# Residue replacements in a minibinder against a YmaF family protein

The target is a YmaF family protein from Bacillota.

Target sequence: MPKKKAVISTKKTSSKKPQRHVHEFEGSTQLAEEGEERHNHRFAGVTGQAIPVGNSHVHEIDLTRTDFFDHFHNLKKIRTGPAISVGNGKHVHFVTGQTTLNDGHVHKFKFATLIQSPLVN

Starting minibinder: SRAERFAEWVRREARGSQEALNRGAERVGNKSPEAQDELERRLAEAVEESDLDDDEQTMLAKMAEVVAEIYLEYFG

Structure prediction before any mutation:
Amino acid sequence: MPKKKAVISTKKTSSKKPQRHVHEFEGSTQLAEEGEERHNHRFAGVTGQAIPVGNSHVHEIDLTRTDFFDHFHNLKKIRTGPAISVGNGKHVHFVTGQTTLNDGHVHKFKFATLIQSPLVN
Amino acid sequence: SRAERFAEWVRREARGSQEALNRGAERVGNKSPEAQDELERRLAEAVEESDLDDDEQTMLAKMAEVVAEIYLEYFG
């Protein structure tokens, strides 16, 4: 006989998720140097967590090393632009800046991140 | 047409406002997964192909054109 009802009082009251989001990115620097020394670099990485700014937010990119042939550069303490919607609660960020100085030069860059991860609601 | 009026609106309004650009992008991206994917790809392409000297208004205009073009192509 089903005399016992299910006990439903055992709930996880701490279901609040502190999870924020980050963005993966990949790109190439612009060319630097002249002649046979003219070149660029590729890079990939993950942003830091969202940083509120006004009614939007930005992210920081730090400690991201470019690829290496005979030297490399870093993306160091680069702030993204604000969130740009792509629909359905997804967004990206545009990023501009320049690398660290190495081998006597820097490279400029301009790219967009991928959409945010994780996709939580 | 409705599609042409939307395209004209976003091209005009988003040039001066990130908020207007985001509203237009939401309308496009919310209509279908295919439009959302194309929006993400072509916005990234527009940034990567842009002149480093392009100012904020120029970039908003380029992004507004992407939003308008996708709307016309997919829902026009």

All structures and binding outcomes described here came from computation, and none was measured.

1. The first step was A44I, in binder helix 3, where the alanine only grazed the target's Ala112. It was computed to be strongly unfavorable. The variant had no reliable placement on the target, so the cause was uncertain, but a branched side chain may have been hard to accommodate in this design.

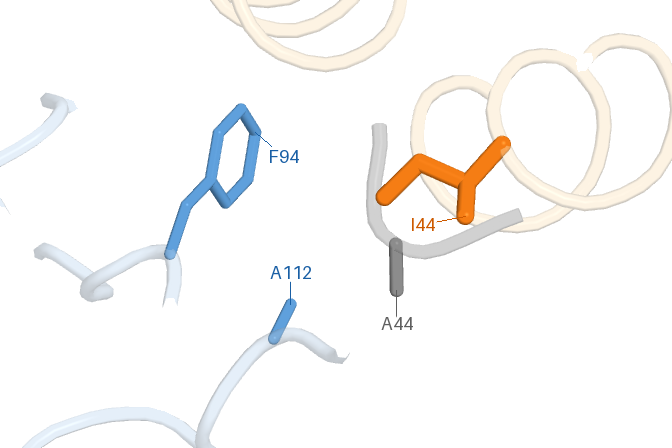
A44I overlaid on the earlier pose near target Phe94 and Ala112, with the old side chain gray, the new one orange and target residues blue. In every panel, a dashed line is a polar contact in that particular model; only those that persist from model to model count as bonds in the text.

2. N22V and Q36L came together. Binder Asn22, in helix 2, hydrogen-bonded to the backbone of target Ala83 and Ser85; Gln36, in helix 3, bonded to the backbone of Val86 and Gly87 and to Lys90. The pair was computed to be very unfavorable, with no dependable binding mode. Neither hydrocarbon side chain could make an amide's hydrogen bonds.

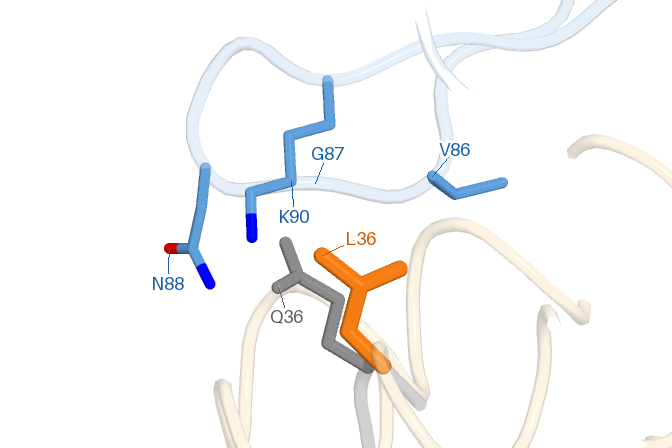
Q36L beside target Val86, Gly87, Asn88 and Lys90.

3. Q36L was then tried alone, at the glutamine that bonded to target Val86, Gly87 and Lys90. This too was computed to be strongly unfavorable and left the pose unresolved. Leucine was enough to undo the starting interface, probably because it left the target's backbone groups without a polar partner.

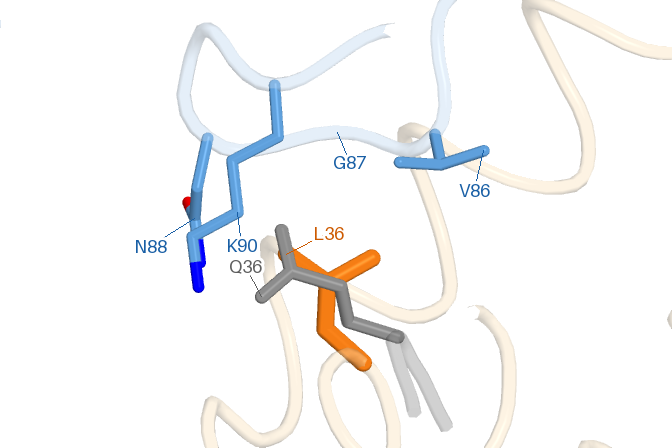
Q36L with target Val86, Gly87, Asn88 and Lys90.

4. L43F and D51E changed a helix 3 leucine lying loosely against target Ile84, Ser85, Val86 and Phe94, and a loop aspartate whose backbone bonded to target Lys110. The result was computed to be highly unfavorable, without a credible complex. Crowding by the ring was plausible, though the glutamate could not be excluded.

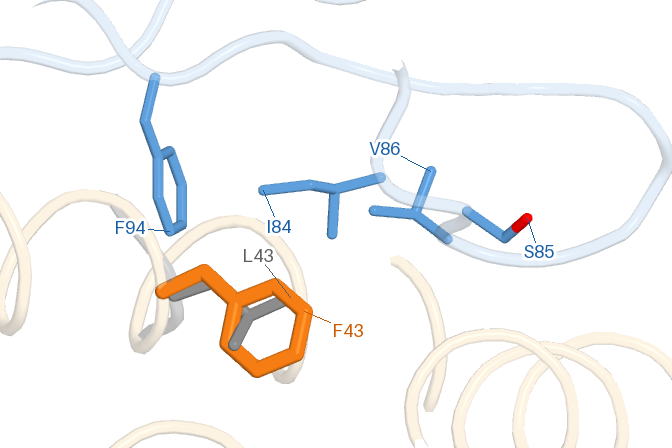
L43F overlaid on the earlier pose, with target Ile84, Ser85, Val86 and Phe94.

5. N30A, Q36L and L52E were combined. Binder Asn30 bonded to the backbone of target Asn88, Gln36 held its bonds around Val86, and Leu52 rested against target Gln30, Lys108 and Lys110. The set was computed to be strongly unfavorable, and docking was uncertain. Since Q36L alone had done likewise, little could be learned about the other two.

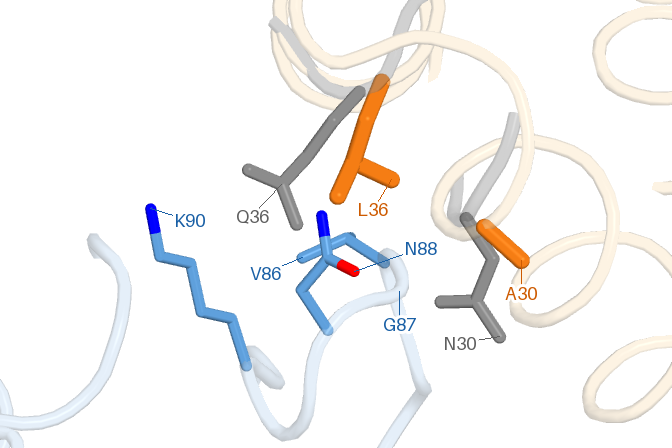
Q36L and N30A overlaid on the earlier pose near target Val86, Gly87, Asn88 and Lys90.

6. Next came A25L, V47W and E48D. Binder Ala25 sat against target Ser85, Val47 against Phe94, Lys110 and Phe111, and Glu48 brushed the last two. Together they were computed to be very unfavorable, with no settled pose. Either leucine or tryptophan might have been too bulky, and aspartate suits a helix less well than glutamate.

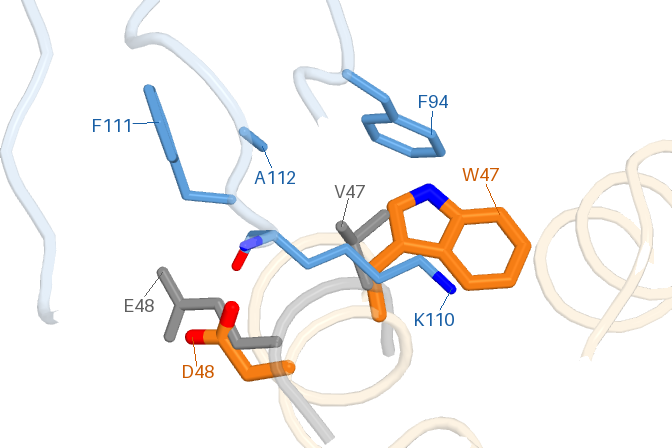
V47W and E48D overlaid on the earlier pose near target Phe94, Lys110, Phe111 and Ala112.

7. A14G and V47F changed a helix 1 alanine with no lasting target contact and the helix 3 valine facing target Phe94, Lys110 and Phe111. The pair was computed to be strongly favorable and became the best design so far. Phe47 kept those neighbors, reached Val95 and made a backbone hydrogen bond to Lys110, while Gly14 stayed off the target. The ring probably covered this aromatic patch more fully than valine had.

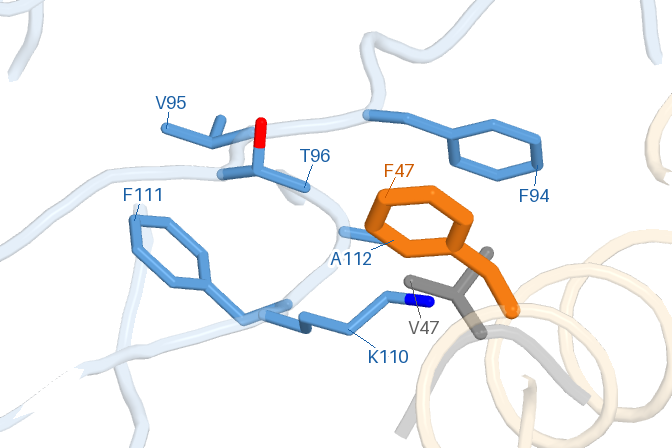
V47F with target Phe94, Val95, Thr96, Lys110, Phe111 and Ala112.

8. F47V took that ring away from target Phe94, Val95, Lys110 and Phe111, leaving binder Gly14 in place. The reversal was computed to be strongly unfavorable, and the pose became unreliable. The previous gain therefore depended on Phe47, as the glycine could not sustain it alone.

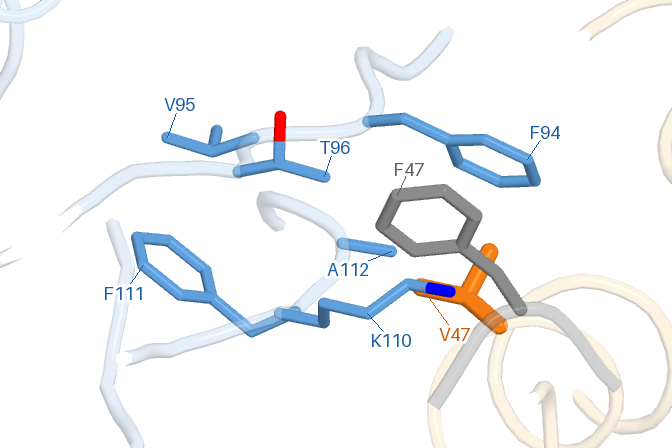
F47V with target Phe94, Val95, Thr96, Lys110, Phe111 and Ala112.

9. L52S shortened the binder loop residue lying against target Gln30, Lys108 and Lys110. It was computed to be favorable and was carried forward. Ser52 only skimmed Lys110, and binder Asp51 lost its bond there, but binder Glu26 gained a bond to the Asn88 backbone and Glu40 met Val86. A small polar residue may have suited these polar neighbors and let the helices settle differently.

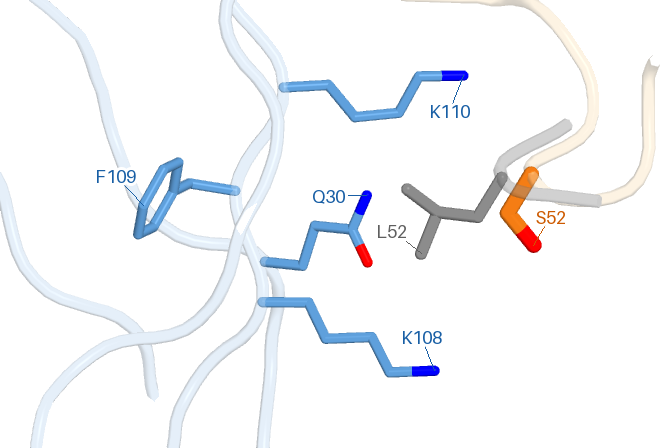
L52S near target Gln30, Lys108, Phe109 and Lys110.

10. L39F enlarged a helix 3 leucine that leaned on target Val86. This was computed to be highly unfavorable, with no trustworthy arrangement of the chains. The contact apparently had room for leucine but not for a rigid ring.

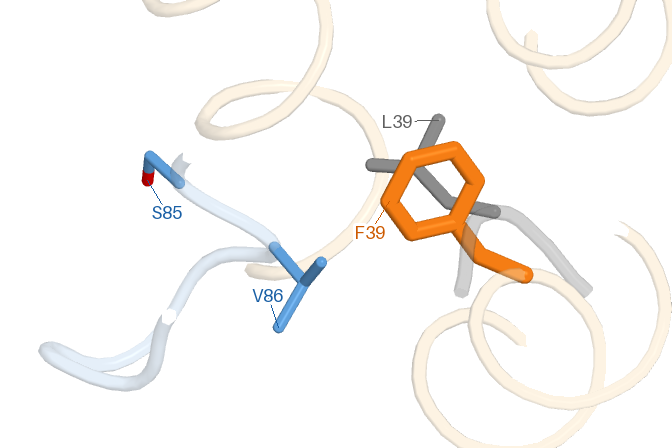
L39F beside target Ser85 and Val86.

11. R5E, Q18H and N30D followed. Binder Arg5 had no steady contact, Gln18 grazed target Ala83 and Ile84, and Asn30 bonded to the Asn88 backbone. The set was computed to be about neutral and was not kept. His18 lay against Pro82, Asp30 preserved the bond and Glu5 stayed clear, while binder Glu26 lost Gly87 and Asn88. Gains and losses may have canceled.

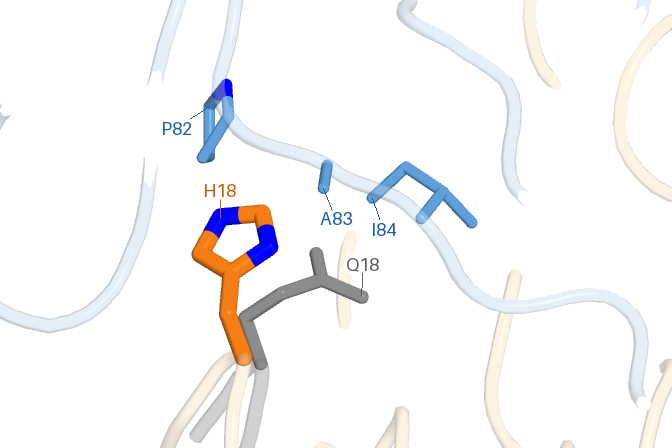
Q18H near target Pro82, Ala83 and Ile84.

12. F47V was joined by D51Q and M63E. Binder Phe47 covered the patch around target Phe94, Asp51 scarcely reached Lys110, and Met63, in helix 4, also touched Phe94. The outcome was computed to be very unfavorable, leaving no convincing pose. Losing the ring could have sufficed, and a charge beside Phe94 may have added to the cost.

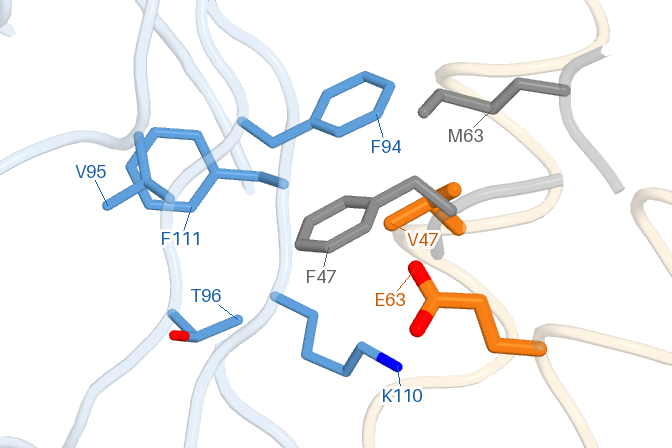
F47V and M63E overlaid on the earlier pose near target Phe94, Val95, Thr96, Lys110 and Phe111.

13. E19M, N22S and E26K all fell in binder helix 2. Glu19 bonded to target Asn55, Asn22 to the Ala83 and Ser85 backbone, and Glu26 to the Asn88 backbone. They were computed to be strongly unfavorable, and the binder could not be placed reliably. Several hydrogen bonds were probably disrupted at once, with no single replacement identifiable as the cause.

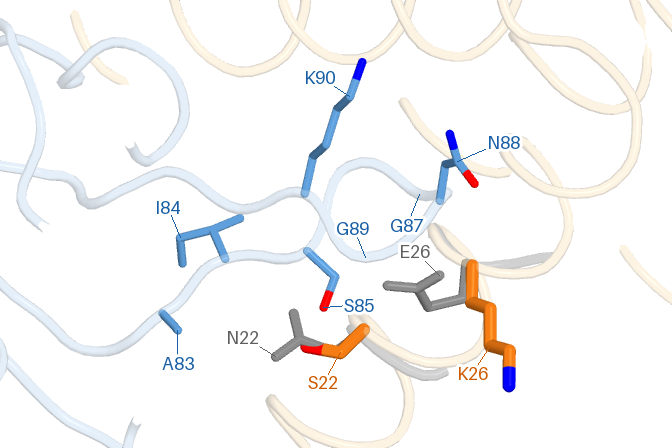
E26K and N22S overlaid on the earlier pose near target Ala83, Ile84, Ser85, Gly87, Asn88, Gly89 and Lys90.

14. In Q18N, Q36R and D51K, binder Gln18 lightly touched target Ala83 and Ile84, Gln36 now simply rested on Lys90, and Asp51 brushed Lys110. This step was computed to be highly unfavorable, again without a defined pose. Repulsion was a possible reason, since both new positive charges would have faced target lysines.

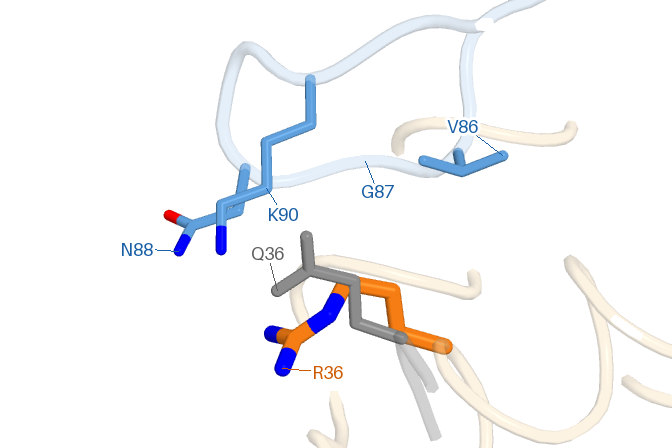
Q36R near target Val86, Gly87, Asn88 and Lys90.

15. F47M and S50I replaced the binder's ring against target Phe94 and Phe111 and a loop serine that bonded to Lys110 through both backbone and side chain. The pair was computed to be very unfavorable, and its pose was doubtful. Methionine lacks a flat aromatic face and isoleucine lacks a hydroxyl, so either could have mattered.

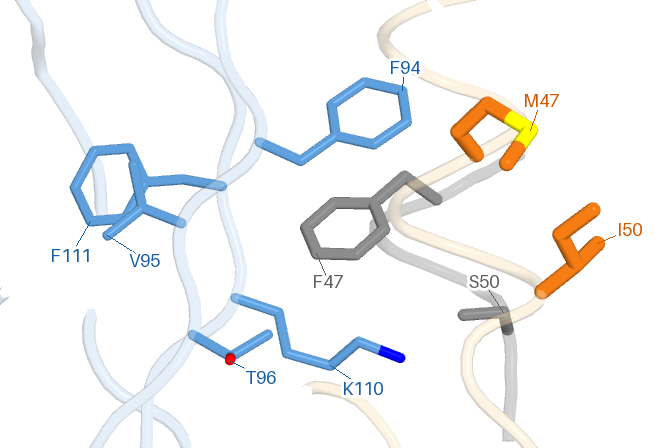
F47M and S50I overlaid on the earlier pose near target Phe94, Val95, Thr96, Lys110 and Phe111.

16. N22T and E40M changed the binder asparagine bonded to the target's Ala83 and Ser85 backbone and a helix 3 glutamate touching Val86 and Val92. They were computed to be strongly unfavorable. Met40 lay against Val86 and Ile115, but Thr22 merely grazed Ser85, binder Ala25 lost Ser85, and Glu26 lost its Asn88 bond. Helix 2 seemed to have loosened, perhaps for want of the amide.

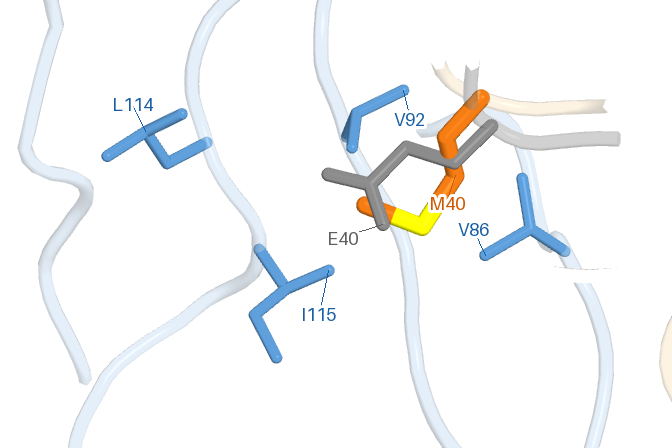
E40M with target Val86, Val92, Leu114 and Ile115.

17. R2E, Q18H and A44I were made together. Binder Arg2 had no stable contact, Gln18 skimmed target Ala83 and Ile84, and Ala44 skimmed Phe94 and Ala112. The combination was computed to be favorable and became the best design so far. His18 met Pro82 and Ile44 met Ala112, while Glu2 stayed away. Binder Glu26 added a bond to the Gly89 backbone and Leu43 closed on Val86, although Asn30 lost its bond. Better filling of the interface may have helped, but no replacement was isolated. The contrast with step 1 suggested that isoleucine's effect depended on the surrounding sequence.

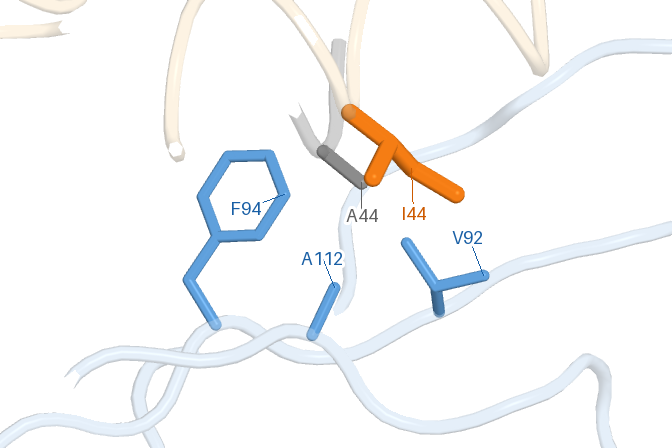
A44I with target Val92, Phe94 and Ala112.

18. N22S, E26Q and F47V altered the binder asparagine bonded to target Ala83 and Ser85, the glutamate bonded to Ser85, Asn88 and Gly89, and the ring against Phe94, Thr96, Lys110 and Phe111. The set was computed to be highly unfavorable. Ser22 kept only the Ser85 backbone bond, Gln26 lost its hydrogen bonds, and Val47 gave up Thr96 and the Lys110 bond. Both ends of the interface appeared to weaken.

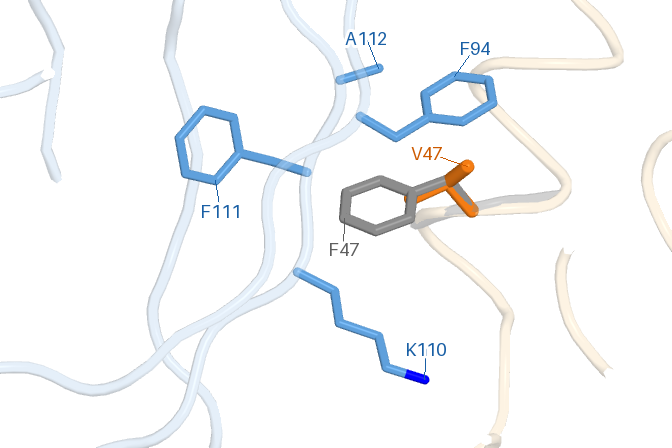
F47V with the old binder overlaid on the new pose, near target Phe94, Lys110, Phe111 and Ala112.

19. E26D shortened the binder glutamate that bonded to target Ser85 and the Asn88 and Gly89 backbone. It was computed to be roughly neutral and was not adopted. Asp26 retained only the Ser85 bond, but binder Asn30 regained the Asn88 backbone, which may have compensated for the shorter reach.

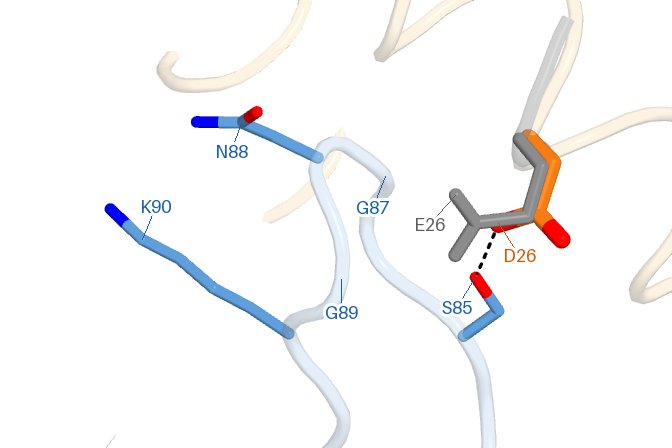
E26D near target Ser85, Gly87, Asn88, Gly89 and Lys90.

The best design overall came from step 17 and carried R2E, A14G, Q18H, A44I, V47F and L52S. It was computed to be far more favorable than the start, with a confidently predicted interface.

Final minibinder: SEAERFAEWVRREGRGSHEALNRGAERVGNKSPEAQDELERRLIEAFEESDSDDDEQTMLAKMAEVVAEIYLEYFG

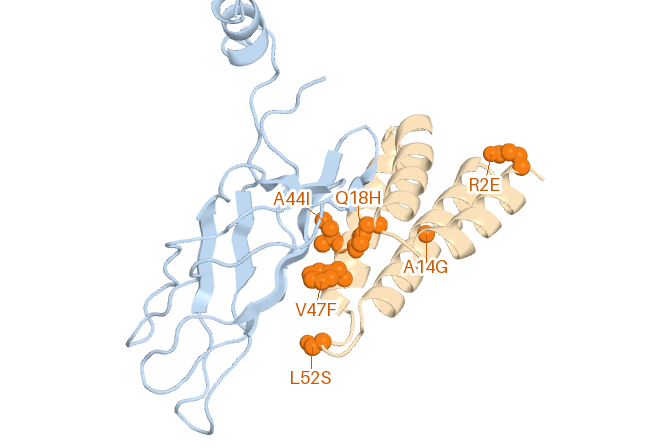
The final complex, with the target pale blue, the binder pale orange and side chains that differ from the start as orange spheres.

The predictions favored a binder that combined aromatic packing with hydrogen bonds to the target's backbone. The clearest preference was phenylalanine at binder position 47, against target Phe94 and Phe111, with Met63 also meeting Phe94 and Ser50 bonding to Lys110. Along target Ala83 to Gly89, they favored amides at binder positions 22 and 36 and an acid at 26, where glutamate and aspartate both served. Every variant that replaced Asn22 fared much worse, though each carried other changes.

Against target Val86, the predictions favored leucine at binder position 39 and, less certainly, at 43. Serine was preferred to leucine at 52, while His18 and Ile44 were supported only as part of a group. They argued against valine at 47, leucine at 36, phenylalanine at 39 and, more tentatively, positive charges facing target Lys90 and Lys110.